Nanobody substitutions against an HTH iclR-type domain-containing protein

The target is an HTH iclR-type domain-containing protein from Cupriavidus.

Target sequence: MCTPNPILPTGSPLRMPAKPSTPNGVQSLTRAFALLELLAEHHETGLTLQDLAIKAGIDRTTAHRMARFLEAAGYIEREPASKRLHLGTTAMSLGLRAMNRPPPGSVLVTRMKALARLTGDAVFLIVRIGDHGHCLHTEEGSHRIKSFHMLTGSSRLLGQGTGSMALLARLGNDAVRAHYERHRAEYEAGGLSLMKLMRGVERCRACGYALAGADGVAGVGYALPMAMHAEAAISIVSAASRMPVARRHEMGQIIGGMFAGD

Starting nanobody binder, numbered sequentially rather than by an antibody scheme: EVQLVESGGGLVQPGGSLRLSCAASGGTSDDSLTGWFRQAPGKEREFVAAIFSIDGATAYADSVKGRFTISADNSKNTAYLQMNSLKPEDTAVYYCAKITRYFNYDWGQGTLVTVSS

Computed backbone of the complex, before any changes:
């Protein structure tokens, strides 16, 4: 069982970024990135132009013109039969080039590989982008969880994963509540109340790591030191039967030491 | 199967120091974590410290941070726990463990540490 630590002034929770101001005079760029983000969220199935316009909150004529520009630039591809739009090859190239300078250093990846071998469990690198945690790197373990899939490139709300929860716990309580309110419908659809989210945040702050379990899986999440990686966390996911609560706490303490930089 | 032998336990006054040793023989030479755990009478076993063999990364329970230091001498296949500023609540049987593939523990026999005036 985790022994509560007093909150000491050795470091402050990361403040939530101020609400992004809409830049005047660059609204077309804001809209174009919003279209790309929507397509990223629905890349596997794709979106029709109508779906894209509705979800982006822009008129159909503007969406059509922007989509055709992005398609010509290779950021969007249209599937001929379904007419559905997907991310294009230029977007894929951009992401692959960005990964030539990944946020984790070589020591971090080496430790992730060692941890996956040691535990047999999958180990994930989660990076915060806005209200979501994005999986940028995965080390597979020898134990495969048939009911669980997490692909590199996938994302979830900060409160919906253990690495993401560890990042959320860095924010102050008002920022966490505001985050929940922006996404209340999605959280409630997943069975997560504000009270449960706040309890998870408080537990993570007290222990130094996040714990979670659902649908036969269990996870431990640890936010990396700010000096090493801006808003990144490690997440380990295992079958719940192999990670009872006491083992989760032991694992969290060991992982915290391995990734604290000592 | 790895065999672990702890030594260095004993009786010490509050504020004193002890150094525990854990010598390993047999078993695997692969990546592993070597850890120290302790169990006080009537309580569950608790984690104390661990060291990762490949790069020397360490982890500590909050109750011992700043007072205990784990280290390893790979040439002797031995891990050490330096315990300083000992308190009566540190009284326990201290176990060395290797945490191996599939999160299995190989345990030593334990060494008693008593902190009493």
């Amino acid at each position: 069982m985790c022994t509560p630590n007093p909150i000491l002034p050795t470091g402050s929770p990361l403040r939530m970024p101020a609400k992004p101001s809409t830049p005047n005079g660059v609204q077309s760029l804001t809209r174009a990135f919003a279209l790309l983000e929507l397509l990223a969220e629905h890349h596997e199935t794709g979106l029709t132009l109508q779906d894209l316009a509705i979800k982006a909150g822009i008129d159909r004529t503007t969406a059509h013109r922007m989509a055709r520009f992005l398609e010509a630039a290779g950021y969007i591809e249209r599937e001929p039969a379904s007419k559905r739009l997907h991310l294009g090859t230029t977007a894929m190239s951009l992401g692959l080039r960005a990964m030539n300078r990944p946020p984790p250093g070589s020591v971090l990846v080496t430790r992730m590989k060692a941890l996956a071998r040691l535990t047999g469990d999958a180990v994930f690198l989660i990076v915060r982008i806005g209200d979501h945690g994005h999986c940028l790197h995965t080390e597979e373990g020898s134990h495969r969880i048939k009911s669980f899939h997490m692909l590199t490139g996938s994302s979830r709300l900060l409160g919906q994963g253990t690495g993401s929860m560890a990042l959320l716990a860095r924010l102050g309580n008002d920022a966490v509540r505001a985050h929940y309110e922006r996404h209340r419908a999605e959280y409630e659809a997943g069975g997560l109340s504000l009270m449960k989210l706040m309890r998870g945040v408080e537990r993570c702050r007290a222990c130094g790591y996040a714990l979670a379990g659902a649908d036969g899986v269990a996870g431990v999440g640890y936010a990396l030191p700010m000096a090493m990686h801006a808003e990144a966390a490690i997440s380990i996911v295992s079958a719940a039967s192999r990670m009872p609560v006491a083992r989760r706490h032991e694992m969290g303490q060991i992982i915290g030491g391995m990734f604290a930089g000592d | 199967e790895v065999q672990l032998v702890e030594s260095g336990g004993g009786l010490v006054q509050p504020g004193g120091s002890l150094r525990l040793s854990c010598a390993a023989s047999g078993g695997t030479s692969d990546d592993s974590l070597t850890g120290w755990f302790r169990q006080a009478p009537g309580k569950e076993r608790e984690f104390v410290a661990a060291i990762f063999s490949i790069d020397g990364a360490t982890a500590y329970a909050d109750s011992v941070k700043g007072r205990f230091t784990i280290s390893a001498d790979n040439s002797k296949n031995t891990a050490y726990l330096q315990m300083n500023s000992l308190k009566p609540e540190d009284t326990a049987v201290y176990y060395c463990a290797k945490i191996t593939r599939y999160f299995n523990y190989d345990w030593g026999q334990g060494t008693l540490v008593t902190v009493s005036s």

Binding was never measured; every structure and outcome here is a computed prediction.

Is p.Ser32Val + p.Tyr105Lys a predicted upgrade over the starting binder, our first reference?

Result: No, a downgrade. In the reference, Ser32 in CDR1 only grazes target Leu118, and Tyr105 in CDR3 hydrogen-bonds to target Glu250. The variant cannot be placed reliably on the target, and neither substitution can be blamed alone.

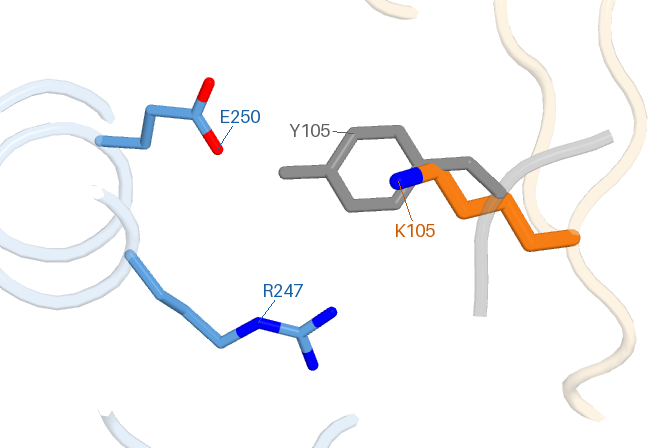
p.Tyr105Lys, overlaid on the reference pose near target Arg247 and Glu250, with the old side chain gray, the new one orange and target residues blue. Here and below, any dashes link polar atoms that lie close in one sampled model; the text counts only contacts that most of the models share.

Is p.Tyr105Arg expected to make the binder stickier?

Result: No, less sticky. Arginine might seem a natural partner for target Glu250, but no dependable binding arrangement emerges. Target Arg247 is also nearby, so a flexible, positive side chain may suit this spot less than tyrosine's ring and hydroxyl.

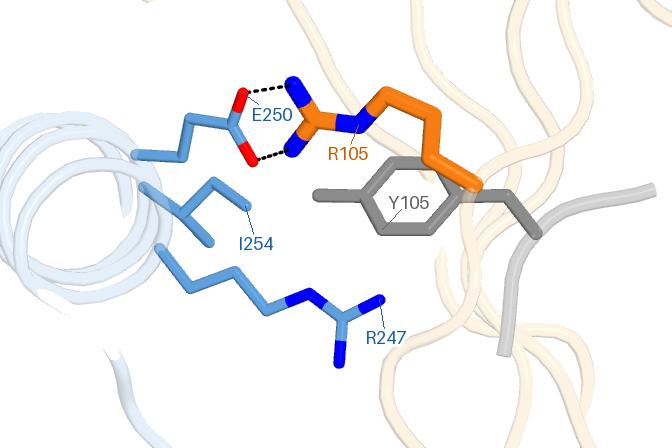
p.Tyr105Arg with target Arg247, Glu250 and Ile254.

What does p.Leu33Ile + p.Tyr102Ala do to predicted binding?

Result: It weakens binding. Leu33 in CDR1 rests against target Leu118 and Ile254. Tyr102 in CDR3 touches target His143 and forms a backbone-to-backbone hydrogen bond with Leu118. With one side chain reshaped and the other cut short, the binder's placement becomes uncertain.

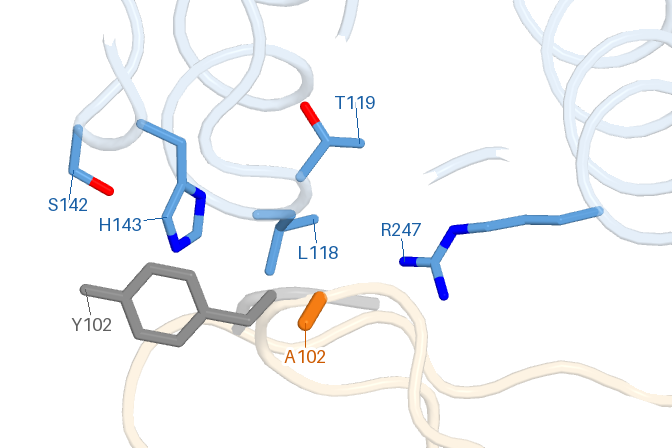
p.Tyr102Ala with target Leu118, Ser142 and His143.

Does the p.Tyr102Gln design bind less or more avidly than the reference in the model?

Result: Less avidly. Glutamine can form hydrogen bonds but lacks the ring that lies against target His143. The modelled complex is too uncertain to show what it does instead.

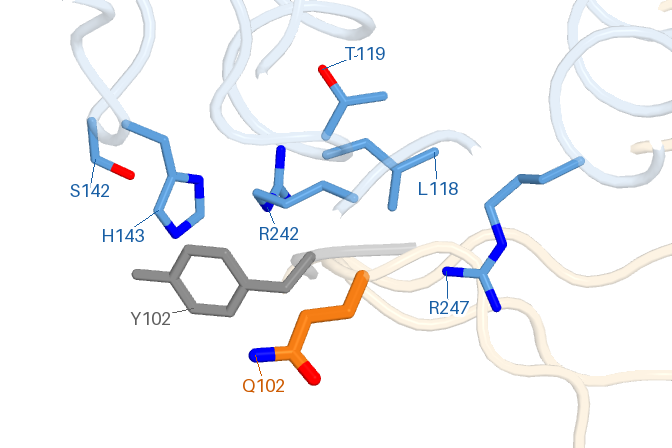
p.Tyr102Gln with target Leu118, Ser142 and His143.

Would p.Ser32Ile + p.Thr100Gly be worth keeping for predicted binding?

Result: Yes, binding improves, and this design becomes the reference. Where serine only skimmed target Leu118, Ile32 nestles against Ala114, Arg117 and Leu118, a helical patch suited to a nonpolar side chain. Position 100 in CDR3 has little contact either way.

Binder Ile54 also gains contact with target Thr110. The gain comes despite losing binder Asp31's salt bridge to target Arg117, Leu33's packing with target Leu118 and Phe103's backbone hydrogen bond to target Arg247. Ile32 looks the likelier contributor, but this design cannot separate the pair.

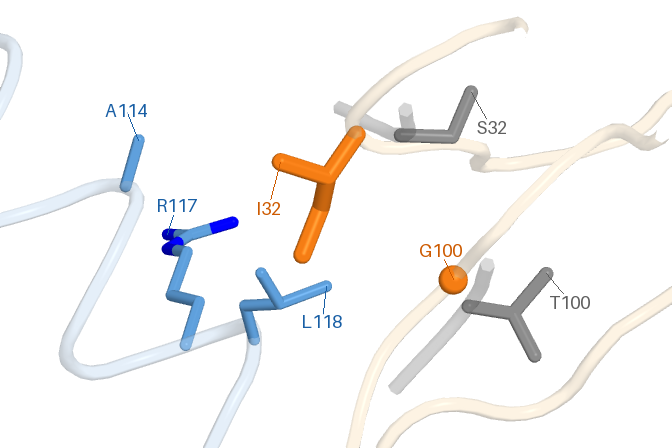
p.Ser32Ile + p.Thr100Gly with target Ala114, Arg117 and Leu118.

Is p.Leu33Ile a predicted upgrade over the reference?

Result: No, a sideways move, so Leu33 stays. Isoleucine sits closer to target Leu118 and Ile254, which leucine now only brushes, yet brings no clear benefit. Either nonpolar shape seems acceptable.

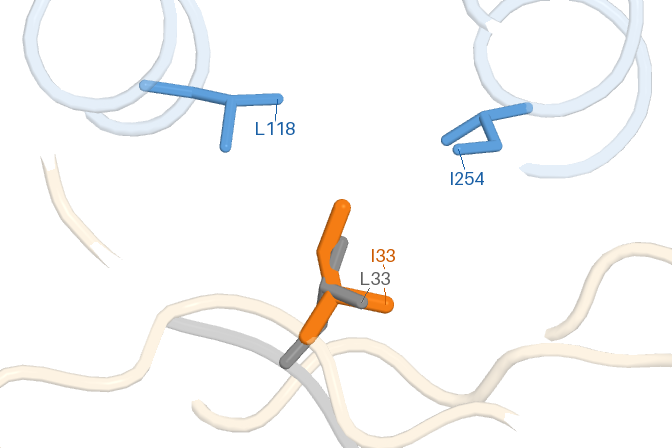
p.Leu33Ile with target Leu118 and Ile254.

Does p.Phe52Leu make the modelled binder stickier?

Result: Yes, much stickier, and this is the new reference. Phe52 in CDR2 leans on target Ile254 and Met258. Leucine keeps Met258 and trades Ile254 for Arg111 and Ala114, so the smaller side chain probably fits better between these helices. Binder Leu33 regains target Leu118 and binder Arg101 meets target Arg117, although Tyr105 loses its hydrogen bond to target Glu250.

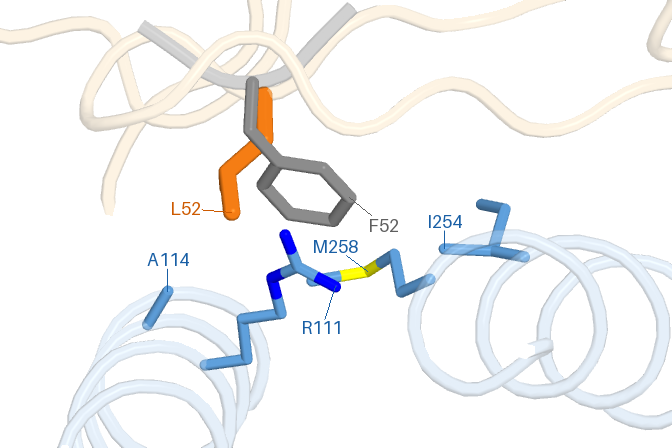
p.Phe52Leu with target Arg111, Ala114, Ile254 and Met258.

What is p.Ile54Asn predicted to do to binding?

Result: It weakens binding sharply. Ile54 in CDR2 lies against target Thr110, which the polar asparagine scarcely reaches. Binder Tyr105 recovers its bond to target Glu250 without rescuing the design, suggesting that the nonpolar contact matters more.

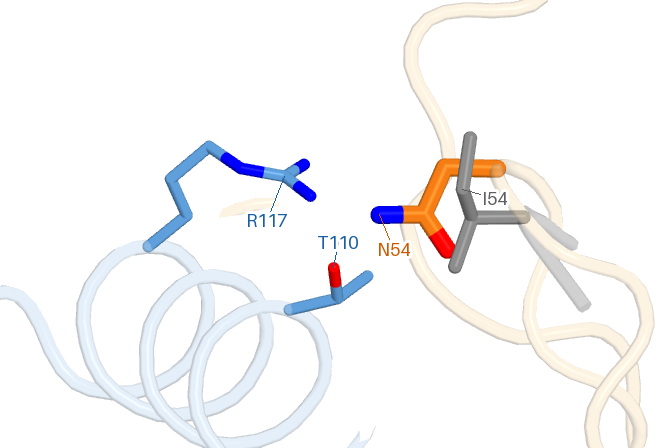
p.Ile54Asn with target Thr110 and Arg117.

Should we expect the p.Ile99Tyr design to bind less or more avidly than the reference?

Result: Far less avidly. Ile99 in CDR3 only lightly touches target Leu118, yet the tyrosine variant finds no trustworthy position on the target. The ring may crowd the interface or disturb the loop; the contacts do not settle it.

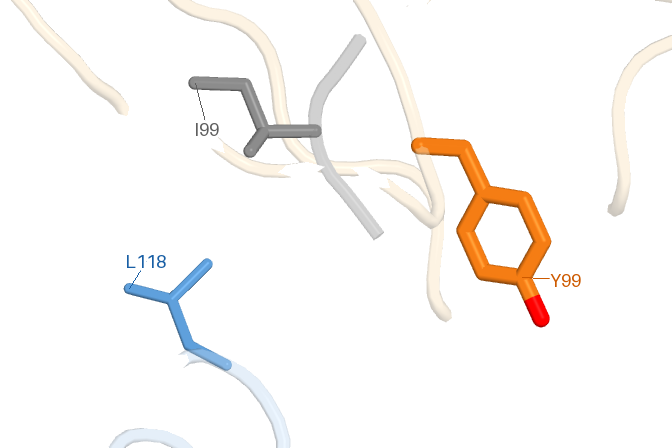
p.Ile99Tyr, overlaid on the reference pose beside target Leu118.

Would p.Leu52Ile + p.Tyr102Met be worth adopting for predicted binding?

Result: No, binding declines steeply. Ile52 keeps target Met258 but loses Arg111 and Ala114. Met102 preserves the backbone bond to target Leu118 and the His143 contact, but gives up tyrosine's contacts with Gly120 and Ser142, including a hydrogen bond to the serine. Binder Ala57 and Ala59 also part from target Arg111 and Ile254, respectively. Either substitution could be responsible.

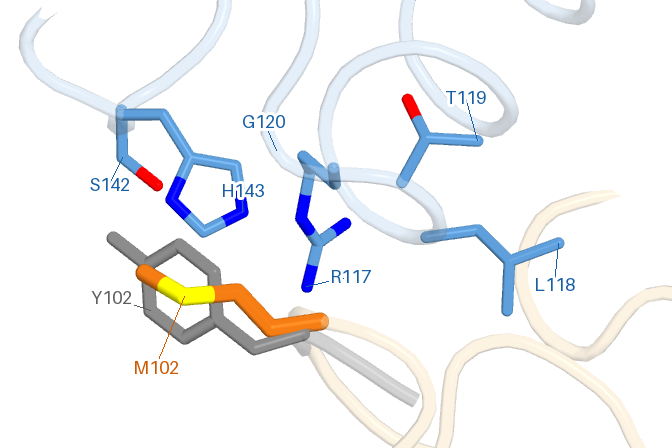
p.Tyr102Met with target Leu118, Gly120, Ser142 and His143.

Is p.Leu52Ile alone a predicted upgrade?

Result: No, a large downgrade. Isoleucine reaches target Arg111 and Met258 but misses Ala114. Binder Ala57 and Ala59 lose the same contacts again, while Tyr105's bond to target Glu250 returns. Isoleucine branches nearer the backbone than leucine, so shape appears decisive. This substitution could account for the previous decline, leaving methionine's effect unknown.

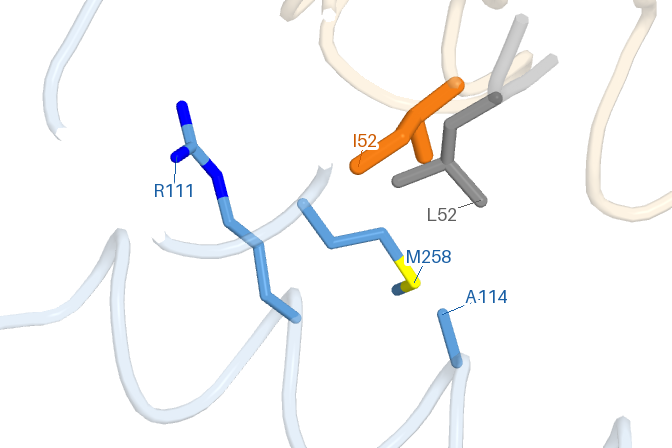
p.Leu52Ile with target Arg111, Ala114 and Met258.

Is p.Arg101Gly + p.Phe103Trp expected to make the binder stickier?

Result: No, about equally sticky, and the reference stands. In CDR3, Gly101 gives up arginine's packing with target Arg117. Trp103 keeps phenylalanine's backbone bond to target Leu118 and its contacts with Leu118, Thr119, Arg247 and Met251, and adds Ile254. Both substitutions may be neutral, or their effects may cancel.

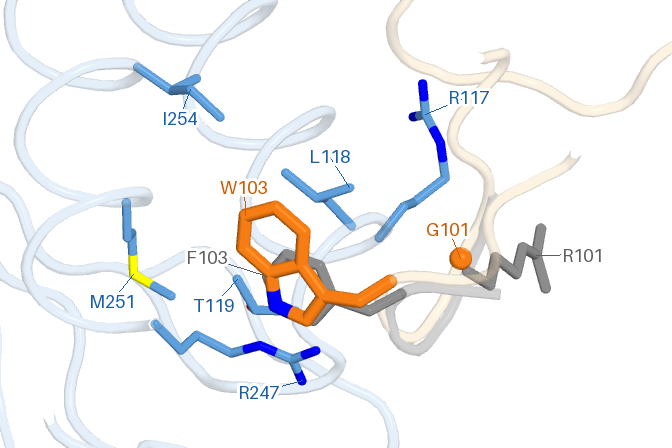
p.Arg101Gly + p.Phe103Trp with target Arg117, Leu118, Arg247, Met251 and Ile254.

What does p.Tyr105Asn do to computed binding?

Result: It weakens binding greatly, and the complex becomes uncertain. Tyr105 is only marginally in touch with target Arg247 and Glu250 in this reference, so its contacts do not explain the drop. Its ring may help support CDR3, which would also fit the arginine result.

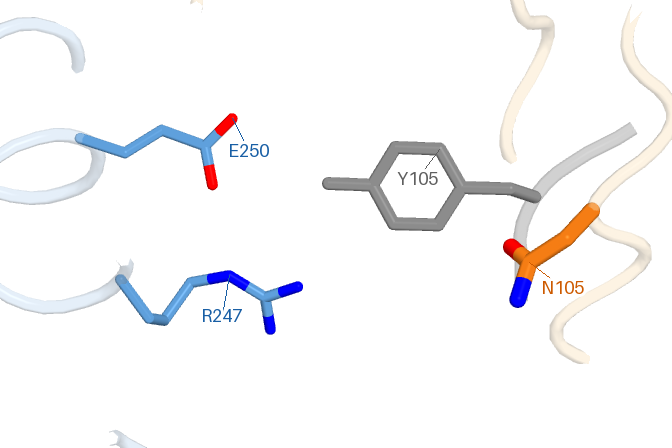
p.Tyr105Asn, overlaid on the reference pose near target Arg247 and Glu250.

Is the p.Tyr102Thr design predicted to bind less or more avidly than the reference?

Result: Much less avidly. Tyr102 bonds to target Leu118 through its backbone and lies along the loop residues Gly120, Ser142 and His143. Threonine yields no reliable arrangement; its branching close to the backbone may disfavor the conformation needed here.

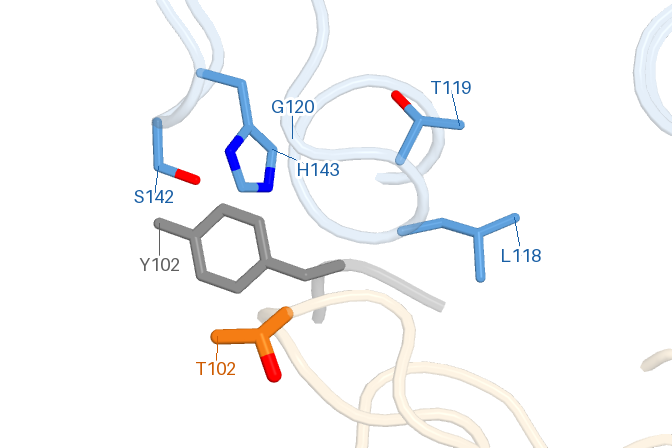
p.Tyr102Thr with target Leu118, Gly120, Ser142 and His143.

Would p.Tyr102Asn be worth keeping for predicted binding?

Result: Yes, binding improves, and this design takes over as the reference. Asparagine sheds the ring's packing but still hydrogen-bonds to target Ser142, and its backbone now bonds to Arg117 as well as Leu118. Since threonine, and glutamine in the starting binder, both fared worse, asparagine's particular length and backbone preferences probably matter more than polarity alone.

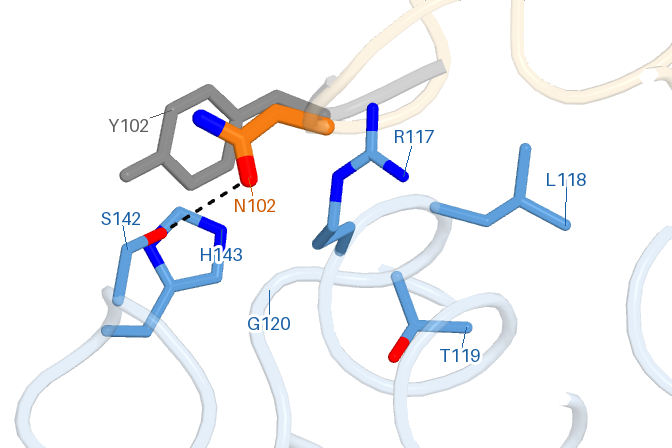
p.Tyr102Asn with target Arg117, Leu118 and Ser142.

Is p.Ile32Arg + p.Ala59Tyr a predicted upgrade over the reference?

Result: No, a severe downgrade, with no dependable placement on the target. Arg32 would bring a positive charge beside target Arg117. In CDR2, Tyr59 would put a large ring where alanine fits against target Ile254 and Gly257. Repulsion and crowding are both plausible, but neither is tested separately.

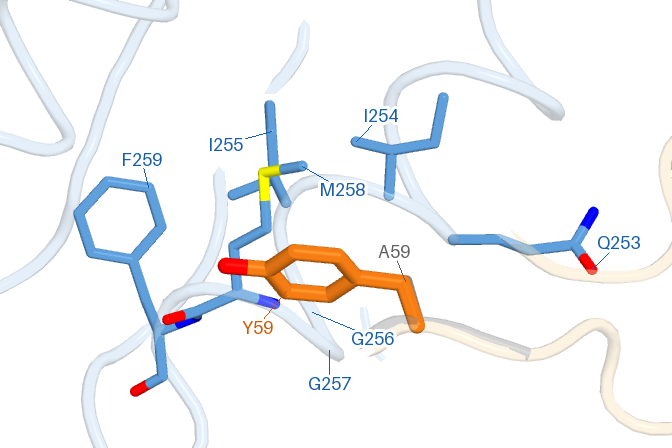
p.Ala59Tyr, overlaid on the reference pose near target Ile254, Gly257 and Met258.

Does p.Ile32Ser make the binder stickier in the prediction?

Result: No, far less sticky. Serine loses target Ala114 and Arg117 and only grazes Leu118. Binder Leu33, Phe47 and Ile54 lose packing with target Leu118, Glu250 and Thr110, respectively. Binder Asp31's salt bridge to target Arg117 returns and CDR3 gains backbone hydrogen bonds, but these do not compensate. This reversal isolates position 32 and supports its part in the earlier gain.

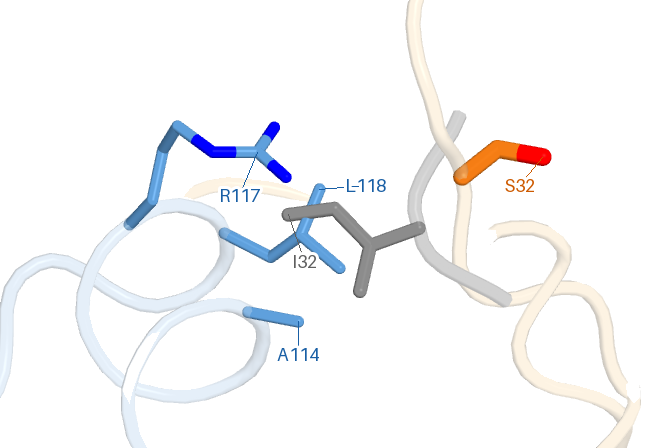
p.Ile32Ser with target Ala114, Arg117 and Leu118.

The best design overall carries p.Ser32Ile + p.Phe52Leu + p.Thr100Gly + p.Tyr102Asn. It is predicted to bind far better than the start, with a confidently modelled interface.

Final sequence: EVQLVESGGGLVQPGGSLRLSCAASGGTSDDILTGWFRQAPGKEREFVAAILSIDGATAYADSVKGRFTISADNSKNTAYLQMNSLKPEDTAVYYCAKIGRNFNYDWGQGTLVTVSS

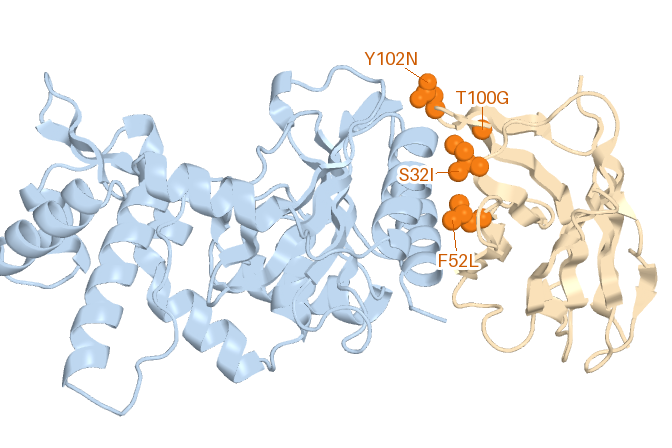
The final complex, with the target pale blue, the binder pale orange and side chains that differ from the start as orange spheres.

What does this target want from a binder? The predictions favor well-fitted nonpolar side chains along its helices: isoleucine at binder position 32 against target Ala114, Arg117 and Leu118, leucine at 52 against Arg111, Ala114 and Met258, and isoleucine at 54 against Thr110. Binder position 33 accepts leucine or isoleucine.

In CDR3, they favor Asn102, hydrogen-bonded to target Ser142 and the backbone of Arg117 and Leu118, an aromatic residue at 103 against Arg247 and Met251, and Tyr105 beside Glu250. Binder Asp55's salt bridge to target Arg111 and the framework contacts of Phe37 and Phe47 around target Glu250 also contribute to the modelled interface, though none is tested by substitution.

The predictions argue against serine at binder position 32, isoleucine or phenylalanine at 52, asparagine at 54, tyrosine at 99, glutamine or threonine at 102, and arginine or asparagine at 105. Combining Arg32 with Tyr59 is also best avoided. Throughout, they favor preserving a close nonpolar fit over trading it for an extra hydrogen bond or salt bridge.